The target was a UspA domain-containing protein from Actinomycetes.

Target sequence: MTVLIGYVPTPVGEAALEAGLVEAAAHGDDAVILNSPRRGSTVDANLVGPEAEARLVAAAAERGVTASVDHAEHGADIVDAFSTAIERTGARLVVIGLRRRSPVGKLVMGSDAQRLLLELDAPVLAVKPAR

Starting antibody Fv, numbered sequentially along each chain: VH: EVQLVESGGGLVQPGGSLRLSCEASEIKVSISSMNWVRQAPGKGLEWVSIISSFGTLSYADSVKGRFTISRDNSKNTMYLQMNSLRAEDTAVYYCARQNKSRTLDFWGQGTLVTVSS VL: QSVLTQPPSVSAAPGQKVTISCSGSSSNIESNGVSWYQQLPGTAPKLLIYDDNKRASGIPDRFSGSKSGTSATLGITGLQTGDEADYYCGTGQEDNPDYVFGGGTKLTVL

Modelled complex:
């Protein structure tokens, strides 16, 4: 079976990777790492290029997990990107990262996270990075 | 006990290159976030670069385009390739492990890089 | 570019107490755990405090840490001459993997 992990190369994204790979290893699942950078940028520091993709696959293999990296279309709606990936992979679990604080410094859950939790048709594991 | 041992420092002319090594024991570099931190003589600590446990690379602005961090998991070793060296790169270079709390909890003893004509 | 600000030096007599401040921003100190590092003369840095207020293994309880908003503080009580060192705060950043240090504080025990 498949664990779908929402990922950007930030501390929040790596927390999701850690938890998702632990889940996949524990159940003998494979992992699909969905790189879904923010909308509205033609160049985004959160995009995963070919060298970074190879390092992610190797890092998963080091943890005993067969993984692949998938890319949401640039600018795609976040729920649509995850829903498309769930349908294609048959994922049993979606893993996402949550910030402890919003980008403006307030303790709120962002609208993307809320939409994913409410609108996806698969179970969602939400992970906060270690303090 | 965890040990990090740096090597490869030395004297080099401006514009030259060096490769530093950090060999780890009792931890696996392949699943660890590893950092280079430097300290110029009489100055404070300056973060240089990270390779995260998942292979994310980042660099301080002062070294971008000139320095490349990498690892060889079969040798349990992290590297820093330093090209186009400048006098300002003269420092003791430490490797340090970053734990899950984003804390540099283990440090090597450092290797000295001197860039001088 | 995040900058953590520390006083350049502090001093106190043996047995006294001292605090060292570290000022940052919402994207570093407020959002991430703050660590403190001790560098004794001629040695590598060593971890004292992590996650704002937790002592590293083997660190005596006369070293303490705290954080309020965008500011962190290292406290040292019962000062000893062996505490004479440079002290650095450090923390991560919220939206990237980069690490940042304060400029360092030289503690002199007179």
């Amino acid at each position: 079976m498949t664990v779908l992990i929402g990922y950007v190369p930030t501390p929040v994204g790596e927390a999701a990777l850690e938890a998702g790979l632990v889940e996949a290893a524990a159940h003998g699942d494979d992992a699909v790492i969905l790189n879904s950078p923010r909308r509205g940028s033609t160049v985004d520091a959160n995009l995963v290029g070919p060298e970074a993709e190879a390092r992610l696959v190797a890092a998963a293999a080091e943890r005993g997990v067969t993984a692949s990296v998938d890319h949401a279309e640039h600018g795609a709606d976040i729920v649509d990107a995850f829903s498309t990936a769930i349908e294609r992979t048959g994922a049993r679990l979606v893993v996402i990262g949550l910030r402890r604080r919003s980008p403006v410094g307030k303790l709120v859950m962002g609208s993307d996270a809320q939409r994913l939790l409410l609108e996806l048709d698969a179970p969602v594991l939400a992970v906060k990075p270690a303090r | 006990e965890v040990q990090l041992v740096e090597s490869g420092g030395g004297l080099v002319q401006p514009g030259g290159s060096l490769r530093l090594s950090c060999e780890a024991s009792e931890i696996k570099v392949s699943i660890s976030s590893m950092n280079w931190v430097r300290q110029a003589p009489g100055k404070g600590l300056e973060w240089v670069s990270i390779i995260s446990s998942f292979g994310t690379l980042s660099y301080a602005d002062s070294v971008k385009g000139r320095f490349t961090i990498s690892r060889d998991n079969s040798k349990n070793t992290m590297y820093l390739q330093m090209n186009s060296l400048r006098a300002e790169d003269t420092a003791v270079y430490y490797c340090a492990r970053q734990n899950k709390s984003r804390t540099l909890d283990f440090w090597g003893q450092g290797t000295l890089v001197t860039v001088s004509s | 570019q995040s900058v953590l600000t520390q006083p350049p030096s502090v001093s106190a007599a043996p047995g006294q107490k001292v605090t060292i401040s570290c000022s940052g921003s919402s994207s570093n100190i407020e959002s991430n755990g703050v660590s403190w590092y001790q560098q004794l003369p001629g040695t590598a840095p060593k971890l004292l405090i992590y996650d704002d207020n937790k002592r590293a293994s083997g660190i005596p309880d006369r070293f303490s840490g705290s954080k309020s908003g965008t500011s962190a503080t290292l406290g040292i009580t019962g000062l000893q001459t062996g505490d004479e060192a440079d002290y650095y705060c450090g923390t991560g950043q919220e939206d990237n993997p980069d690490y940042v240090f304060g400029g360092g504080t030289k503690l002199t025990v007179l």

All structures and binding effects described here came from computation rather than measurement.

The first design changed light-chain proline 97 to phenylalanine, and predicted affinity increased. The proline, in CDR-L3, had only grazed target Pro9, whereas the aromatic ring lay against Pro9, Thr10, Pro11 and Glu14. Covering this proline-rich surface probably outweighed the loss of a salt bridge between heavy-chain Lys100 and target Glu18. This design became the template.

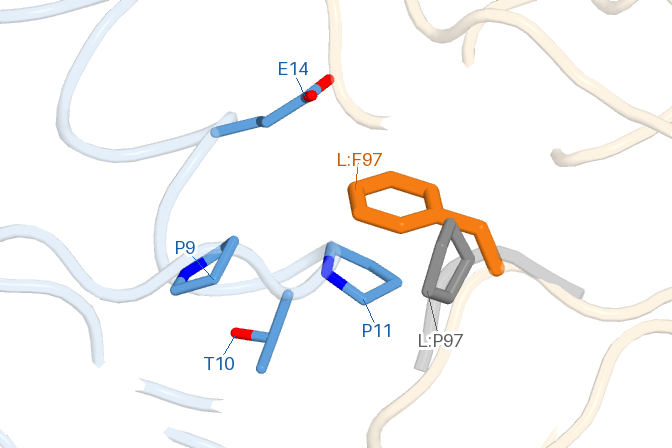
Light-chain proline 97 (gray) to phenylalanine (orange), with target Pro9, Thr10, Pro11 and Glu14 (blue). The close-ups each come from a single predicted structure, whose polar contacts are dashed; the text counts only contacts that most of the models share.

Changing light-chain serine 31 to aspartate left predicted affinity about the same. This CDR-L1 serine had no stable contact with the target, and the aspartate merely brushed target Ser102 and Pro103, neither of which offered a complementary charge. The template was retained.

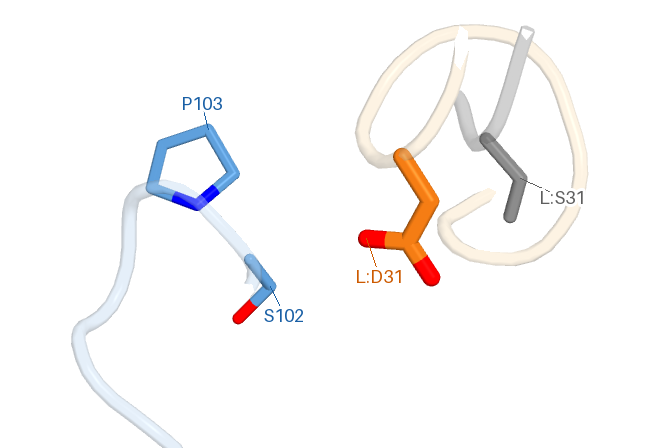
Light-chain serine 31 to aspartate, with target Ser102 and Pro103.

The neighbouring edit, light-chain glutamate 30 to methionine, gave neither a better nor a poorer predicted binder. The glutamate had rested against target Pro103, while the methionine only skimmed Ser102 and Pro103. The weakened contact apparently mattered little, and the edit was not kept.

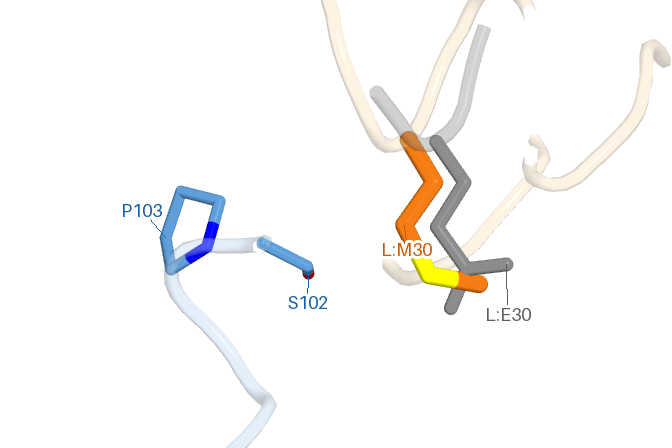
Light-chain glutamate 30 to methionine, with target Ser102 and Pro103.

The next design combined heavy-chain serine 53 to tyrosine with phenylalanine 54 to leucine, both in CDR-H2, and was far less likely to bind, by the model. The phenylalanine had spanned target Glu14, Leu17, Glu18, Leu21, Leu56, Ala59 and Arg63, a largely hydrophobic patch formed by two helices. Leucine reached only Glu14 and Leu17. The tyrosine leaned on target Glu18 but gave up the serine's hydrogen bond to Glu14. Poorer filling of the patch was a plausible cause, although the edits were not separated. Both were discarded.

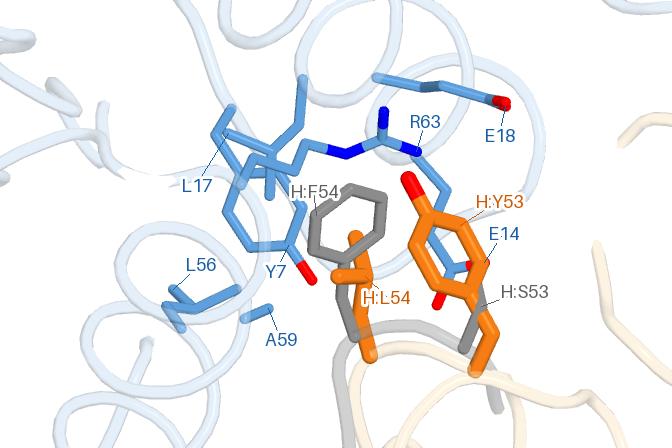
Heavy-chain serine 53 to tyrosine and phenylalanine 54 to leucine, with target residues including Glu14, Leu17, Glu18 and Arg63.

Predicted affinity decreased when heavy-chain serine 52 to glycine was paired with phenylalanine 54 to tryptophan. The larger ring preserved most of the phenylalanine's contacts but missed target Leu56. Glycine, lacking a hydroxyl, lost the hydrogen bond to target Glu14, and heavy-chain Ser53 lost its bond to the same residue. Either edit could have been responsible, and neither was adopted.

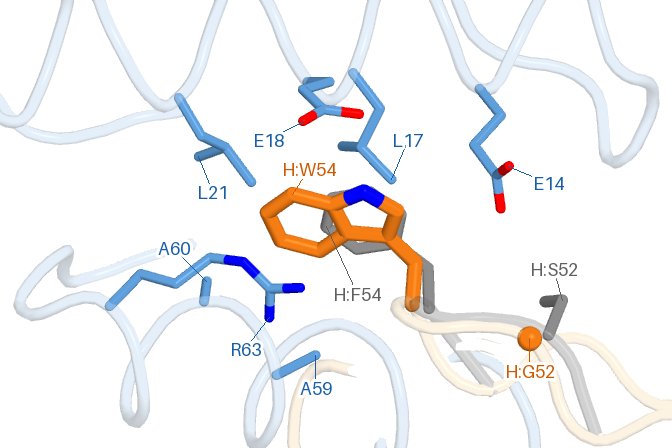
Heavy-chain serine 52 to glycine and phenylalanine 54 to tryptophan, with target residues including Glu14, Leu17, Leu21 and Arg63.

Light-chain glycine 33 to alanine, in CDR-L1, made no appreciable difference to predicted affinity. Both residues sat at the fringe of target Arg131, so the added methyl group found little to bury. The template stood.

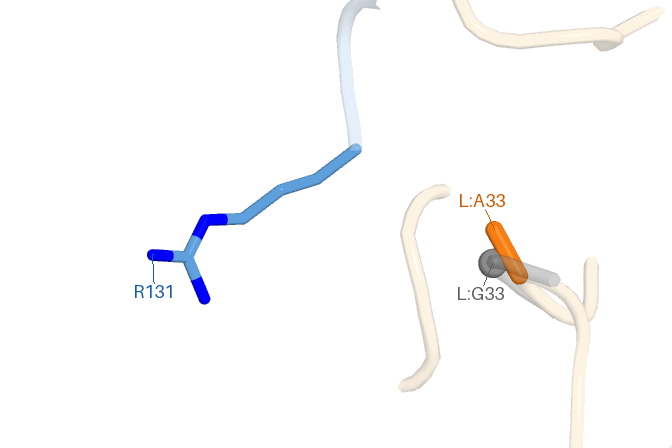
Light-chain glycine 33 to alanine, with target Arg131.

Heavy-chain isoleucine 31 to arginine, together with light-chain glutamine 93 to serine, produced a better predicted binder. In CDR-H1, the isoleucine had lain against target Glu62 and Arg63. The arginine still touched Arg63, despite their like charges, and formed a salt bridge with target Glu18. In CDR-L3, the glutamine had made no lasting contact and the serine just reached target Pro11. Heavy-chain Ser101 also gained a hydrogen bond to the backbone of target Arg131. The new salt bridge offered an attractive explanation, but neither edit was tested alone. Both entered the template.

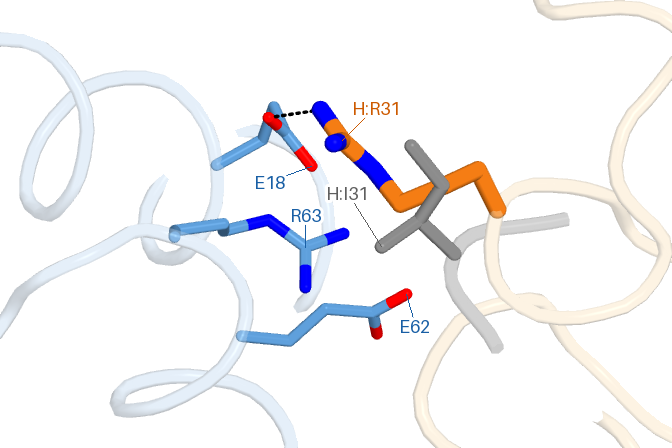
Heavy-chain isoleucine 31 to arginine, with target Glu18, Glu62 and Arg63.

With heavy-chain serine 53 to alanine and light-chain serine 31 to leucine, the design was about as likely to bind as the template, by the model. Alanine could not maintain the hydrogen bond to target Glu14. The leucine lightly touched target Arg101 and Ser102, hardly more than the serine's glancing contact with Ser102. Neither edit was carried forward.

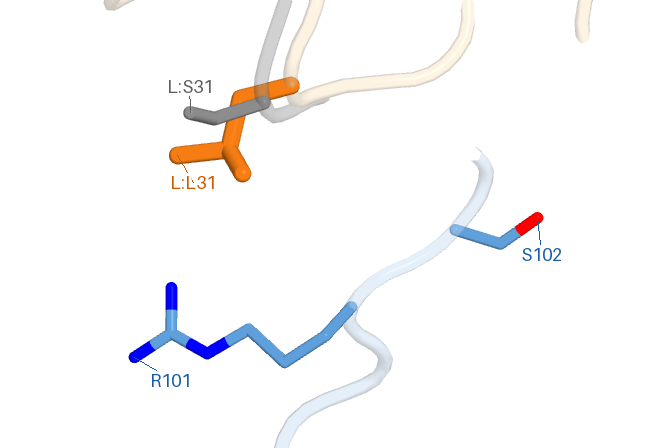
Light-chain serine 31 to leucine, with target Arg101 and Ser102.

Heavy-chain phenylalanine 54 to histidine caused a large decrease in predicted affinity. The smaller, polar ring stayed against target Glu14 and Leu17 and hydrogen-bonded to Glu18, but no longer covered Leu21, Leu56, Ala59 or Arg63. The salt bridge from heavy-chain Arg31 to target Glu18 also disappeared. This single edit suggested that a hydrogen bond could not replace broad nonpolar contact here, and phenylalanine was kept.

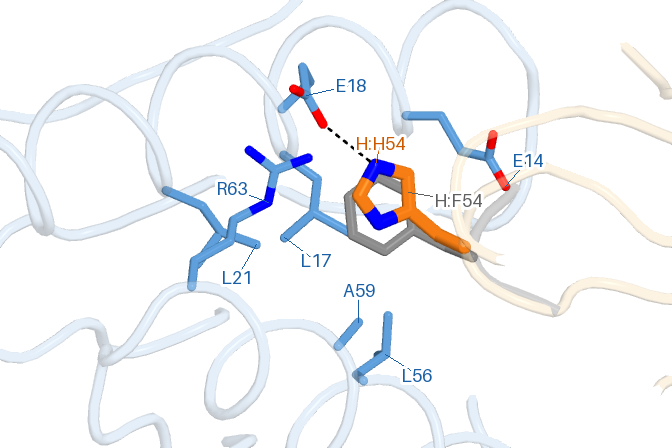
Heavy-chain phenylalanine 54 to histidine, with target residues including Glu14, Leu17, Glu18 and Leu21.

After heavy-chain serine 33 to asparagine, in CDR-H1, predicted affinity was essentially unchanged. The serine's marginal contact with target Glu14 vanished, and Glu14 took a hydrogen bond from heavy-chain Thr56 in place of Ser53. The exchange may have been roughly even, and the template was left alone.

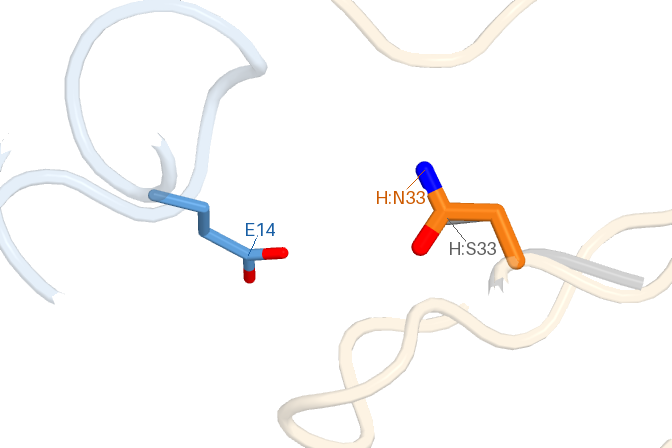
Heavy-chain serine 33 to asparagine, with target Glu14.

Light-chain glutamate 94 to tyrosine yielded a comparable predicted binder. The CDR-L3 glutamate had contacted target Val12, Arg99, Arg100 and Pro129 and hydrogen-bonded to the Arg100 backbone. Tyrosine lost that bond but still lay against Arg100 and Pro129, and the main-chain hydrogen bond with Val12 survived. A bond made by the backbone may explain the tolerance for such different side chains. Glutamate remained in the template.

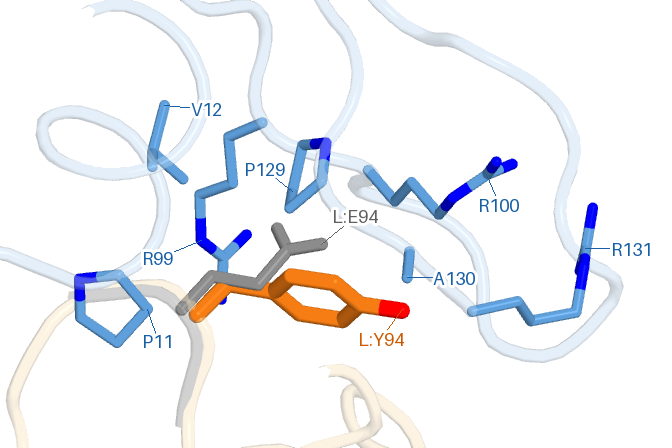
Light-chain glutamate 94 to tyrosine, with target residues including Val12, Arg99, Arg100 and Pro129.

Heavy-chain serine 53 to alanine was then made alone, and predicted affinity held steady. The hydrogen bond to target Glu14 again gave way to a faint contact, indicating that this hydroxyl was dispensable. The edit was not retained.

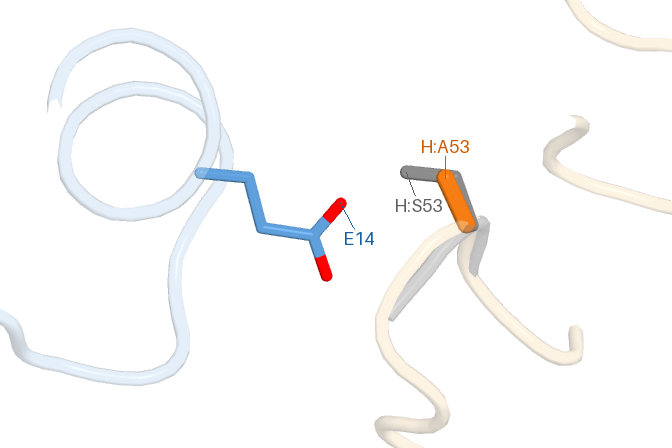
Heavy-chain serine 53 to alanine, with target Glu14.

Changing heavy-chain serine 52 to asparagine gave a much poorer predicted binder. Asparagine hydrogen-bonded to target Glu14 as serine had, so its own contacts did not explain the result. Around it, heavy-chain Arg31 lost its salt bridge to target Glu18, heavy-chain Phe54 lost touch with target Leu56, and heavy-chain Ser53 switched from target Glu14 to Arg63. The longer side chain may have unsettled a closely fitted loop. It was rejected.

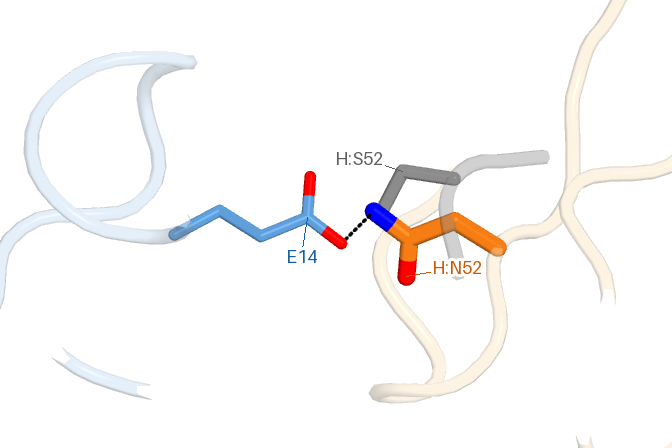
Heavy-chain serine 52 to asparagine, with target Glu14.

Heavy-chain serine 33 to isoleucine made the design less likely to bind, by the model. It lost the faint contact with target Glu14, but so had the tolerated asparagine. Elsewhere, heavy-chain Arg102 lost its hydrogen bond to the backbone of target Ala130, and light-chain Lys54 approached the similarly charged target Arg131. A branched, nonpolar side chain may have disturbed the antibody's fit indirectly. Serine stayed.

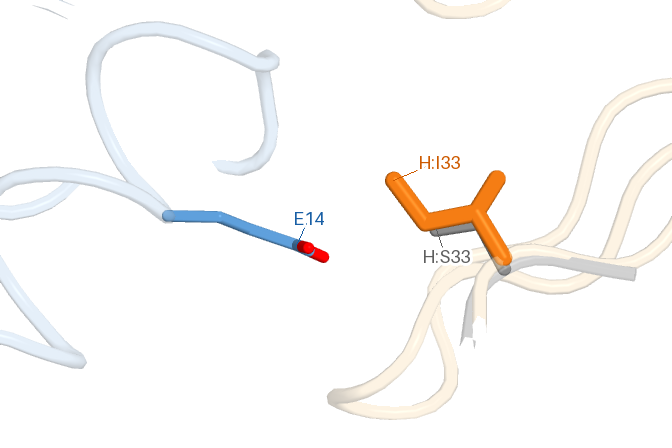
Heavy-chain serine 33 to isoleucine, with target Glu14.

Heavy-chain phenylalanine 54 to leucine, combined with glycine 55 to proline, sharply decreased predicted affinity. Leucine contacted target Tyr7, Glu14, Leu17 and Leu56 but not Glu18, Leu21, Ala59 or Arg63. Proline, which restricts the backbone and lacks an amide hydrogen, lost the glycine's main-chain hydrogen bond to target Arg55. The antibody shifted on the target, and the heavy-chain Arg31 salt bridge broke. Both edits may have contributed, and both were dropped.

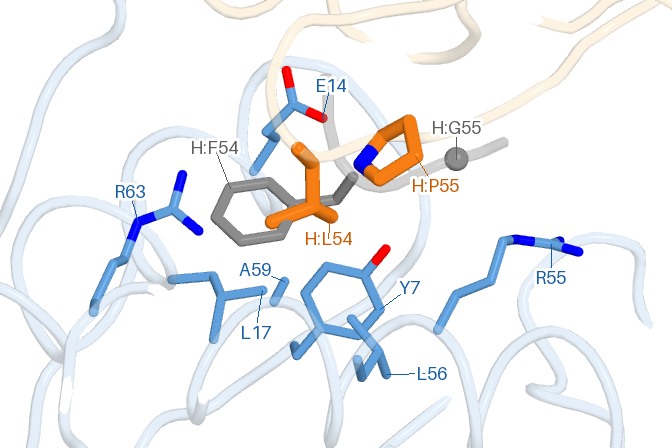
Heavy-chain phenylalanine 54 to leucine and glycine 55 to proline, with target residues including Tyr7, Leu17, Arg55 and Leu56.

Predicted affinity scarcely moved with heavy-chain glycine 55 to alanine and light-chain aspartate 51 to tryptophan. Alanine preserved the backbone hydrogen bond to target Arg55 and added contact with that residue. In CDR-L2, tryptophan rested against target Arg131 as aspartate had, suggesting no strict need for an acid there. The template was unchanged.

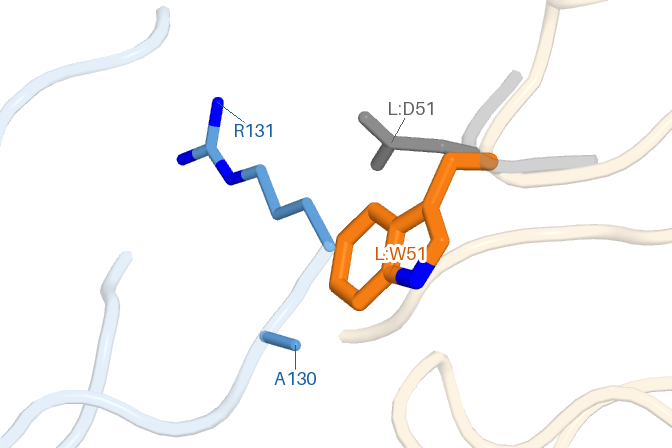
Light-chain aspartate 51 to tryptophan, with target Ala130 and Arg131.

The best design overall therefore carried light-chain proline 97 to phenylalanine, light-chain glutamine 93 to serine and heavy-chain isoleucine 31 to arginine. It was a far better predicted binder than the starting antibody, with a confidently modelled interface.

Its sequence was: VH: EVQLVESGGGLVQPGGSLRLSCEASEIKVSRSSMNWVRQAPGKGLEWVSIISSFGTLSYADSVKGRFTISRDNSKNTMYLQMNSLRAEDTAVYYCARQNKSRTLDFWGQGTLVTVSS VL: QSVLTQPPSVSAAPGQKVTISCSGSSSNIESNGVSWYQQLPGTAPKLLIYDDNKRASGIPDRFSGSKSGTSATLGITGLQTGDEADYYCGTGSEDNFDYVFGGGTKLTVL

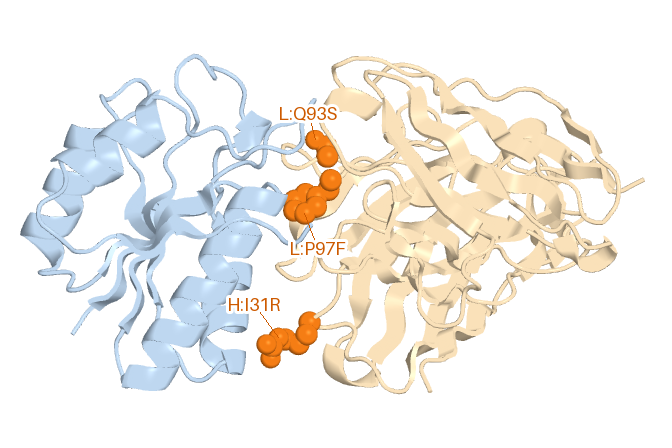
The whole final complex, with the target in pale blue, the antibody in pale orange and side chains differing from the start as orange spheres.

Against this target, the predictions favored phenylalanine at two positions: heavy-chain 54, filling the helical patch around target Leu17, Leu21 and Leu56, and light-chain 97, covering target Pro9 to Pro11. They also favored a small hydroxyl at heavy-chain 52, facing target Glu14, and probably arginine at heavy-chain 31, pairing with target Glu18, although that gain was shared with light-chain Ser93. Main-chain hydrogen bonds from heavy-chain 55 to target Arg55 and from light-chain 94 to target Val12 persisted through tolerated edits, while the light-chain CDR1 edits made little difference. The predictions argued against replacing heavy-chain Phe54, especially with a smaller or polar residue, against asparagine at heavy-chain 52 and isoleucine at heavy-chain 33, and, less certainly, against proline at heavy-chain 55.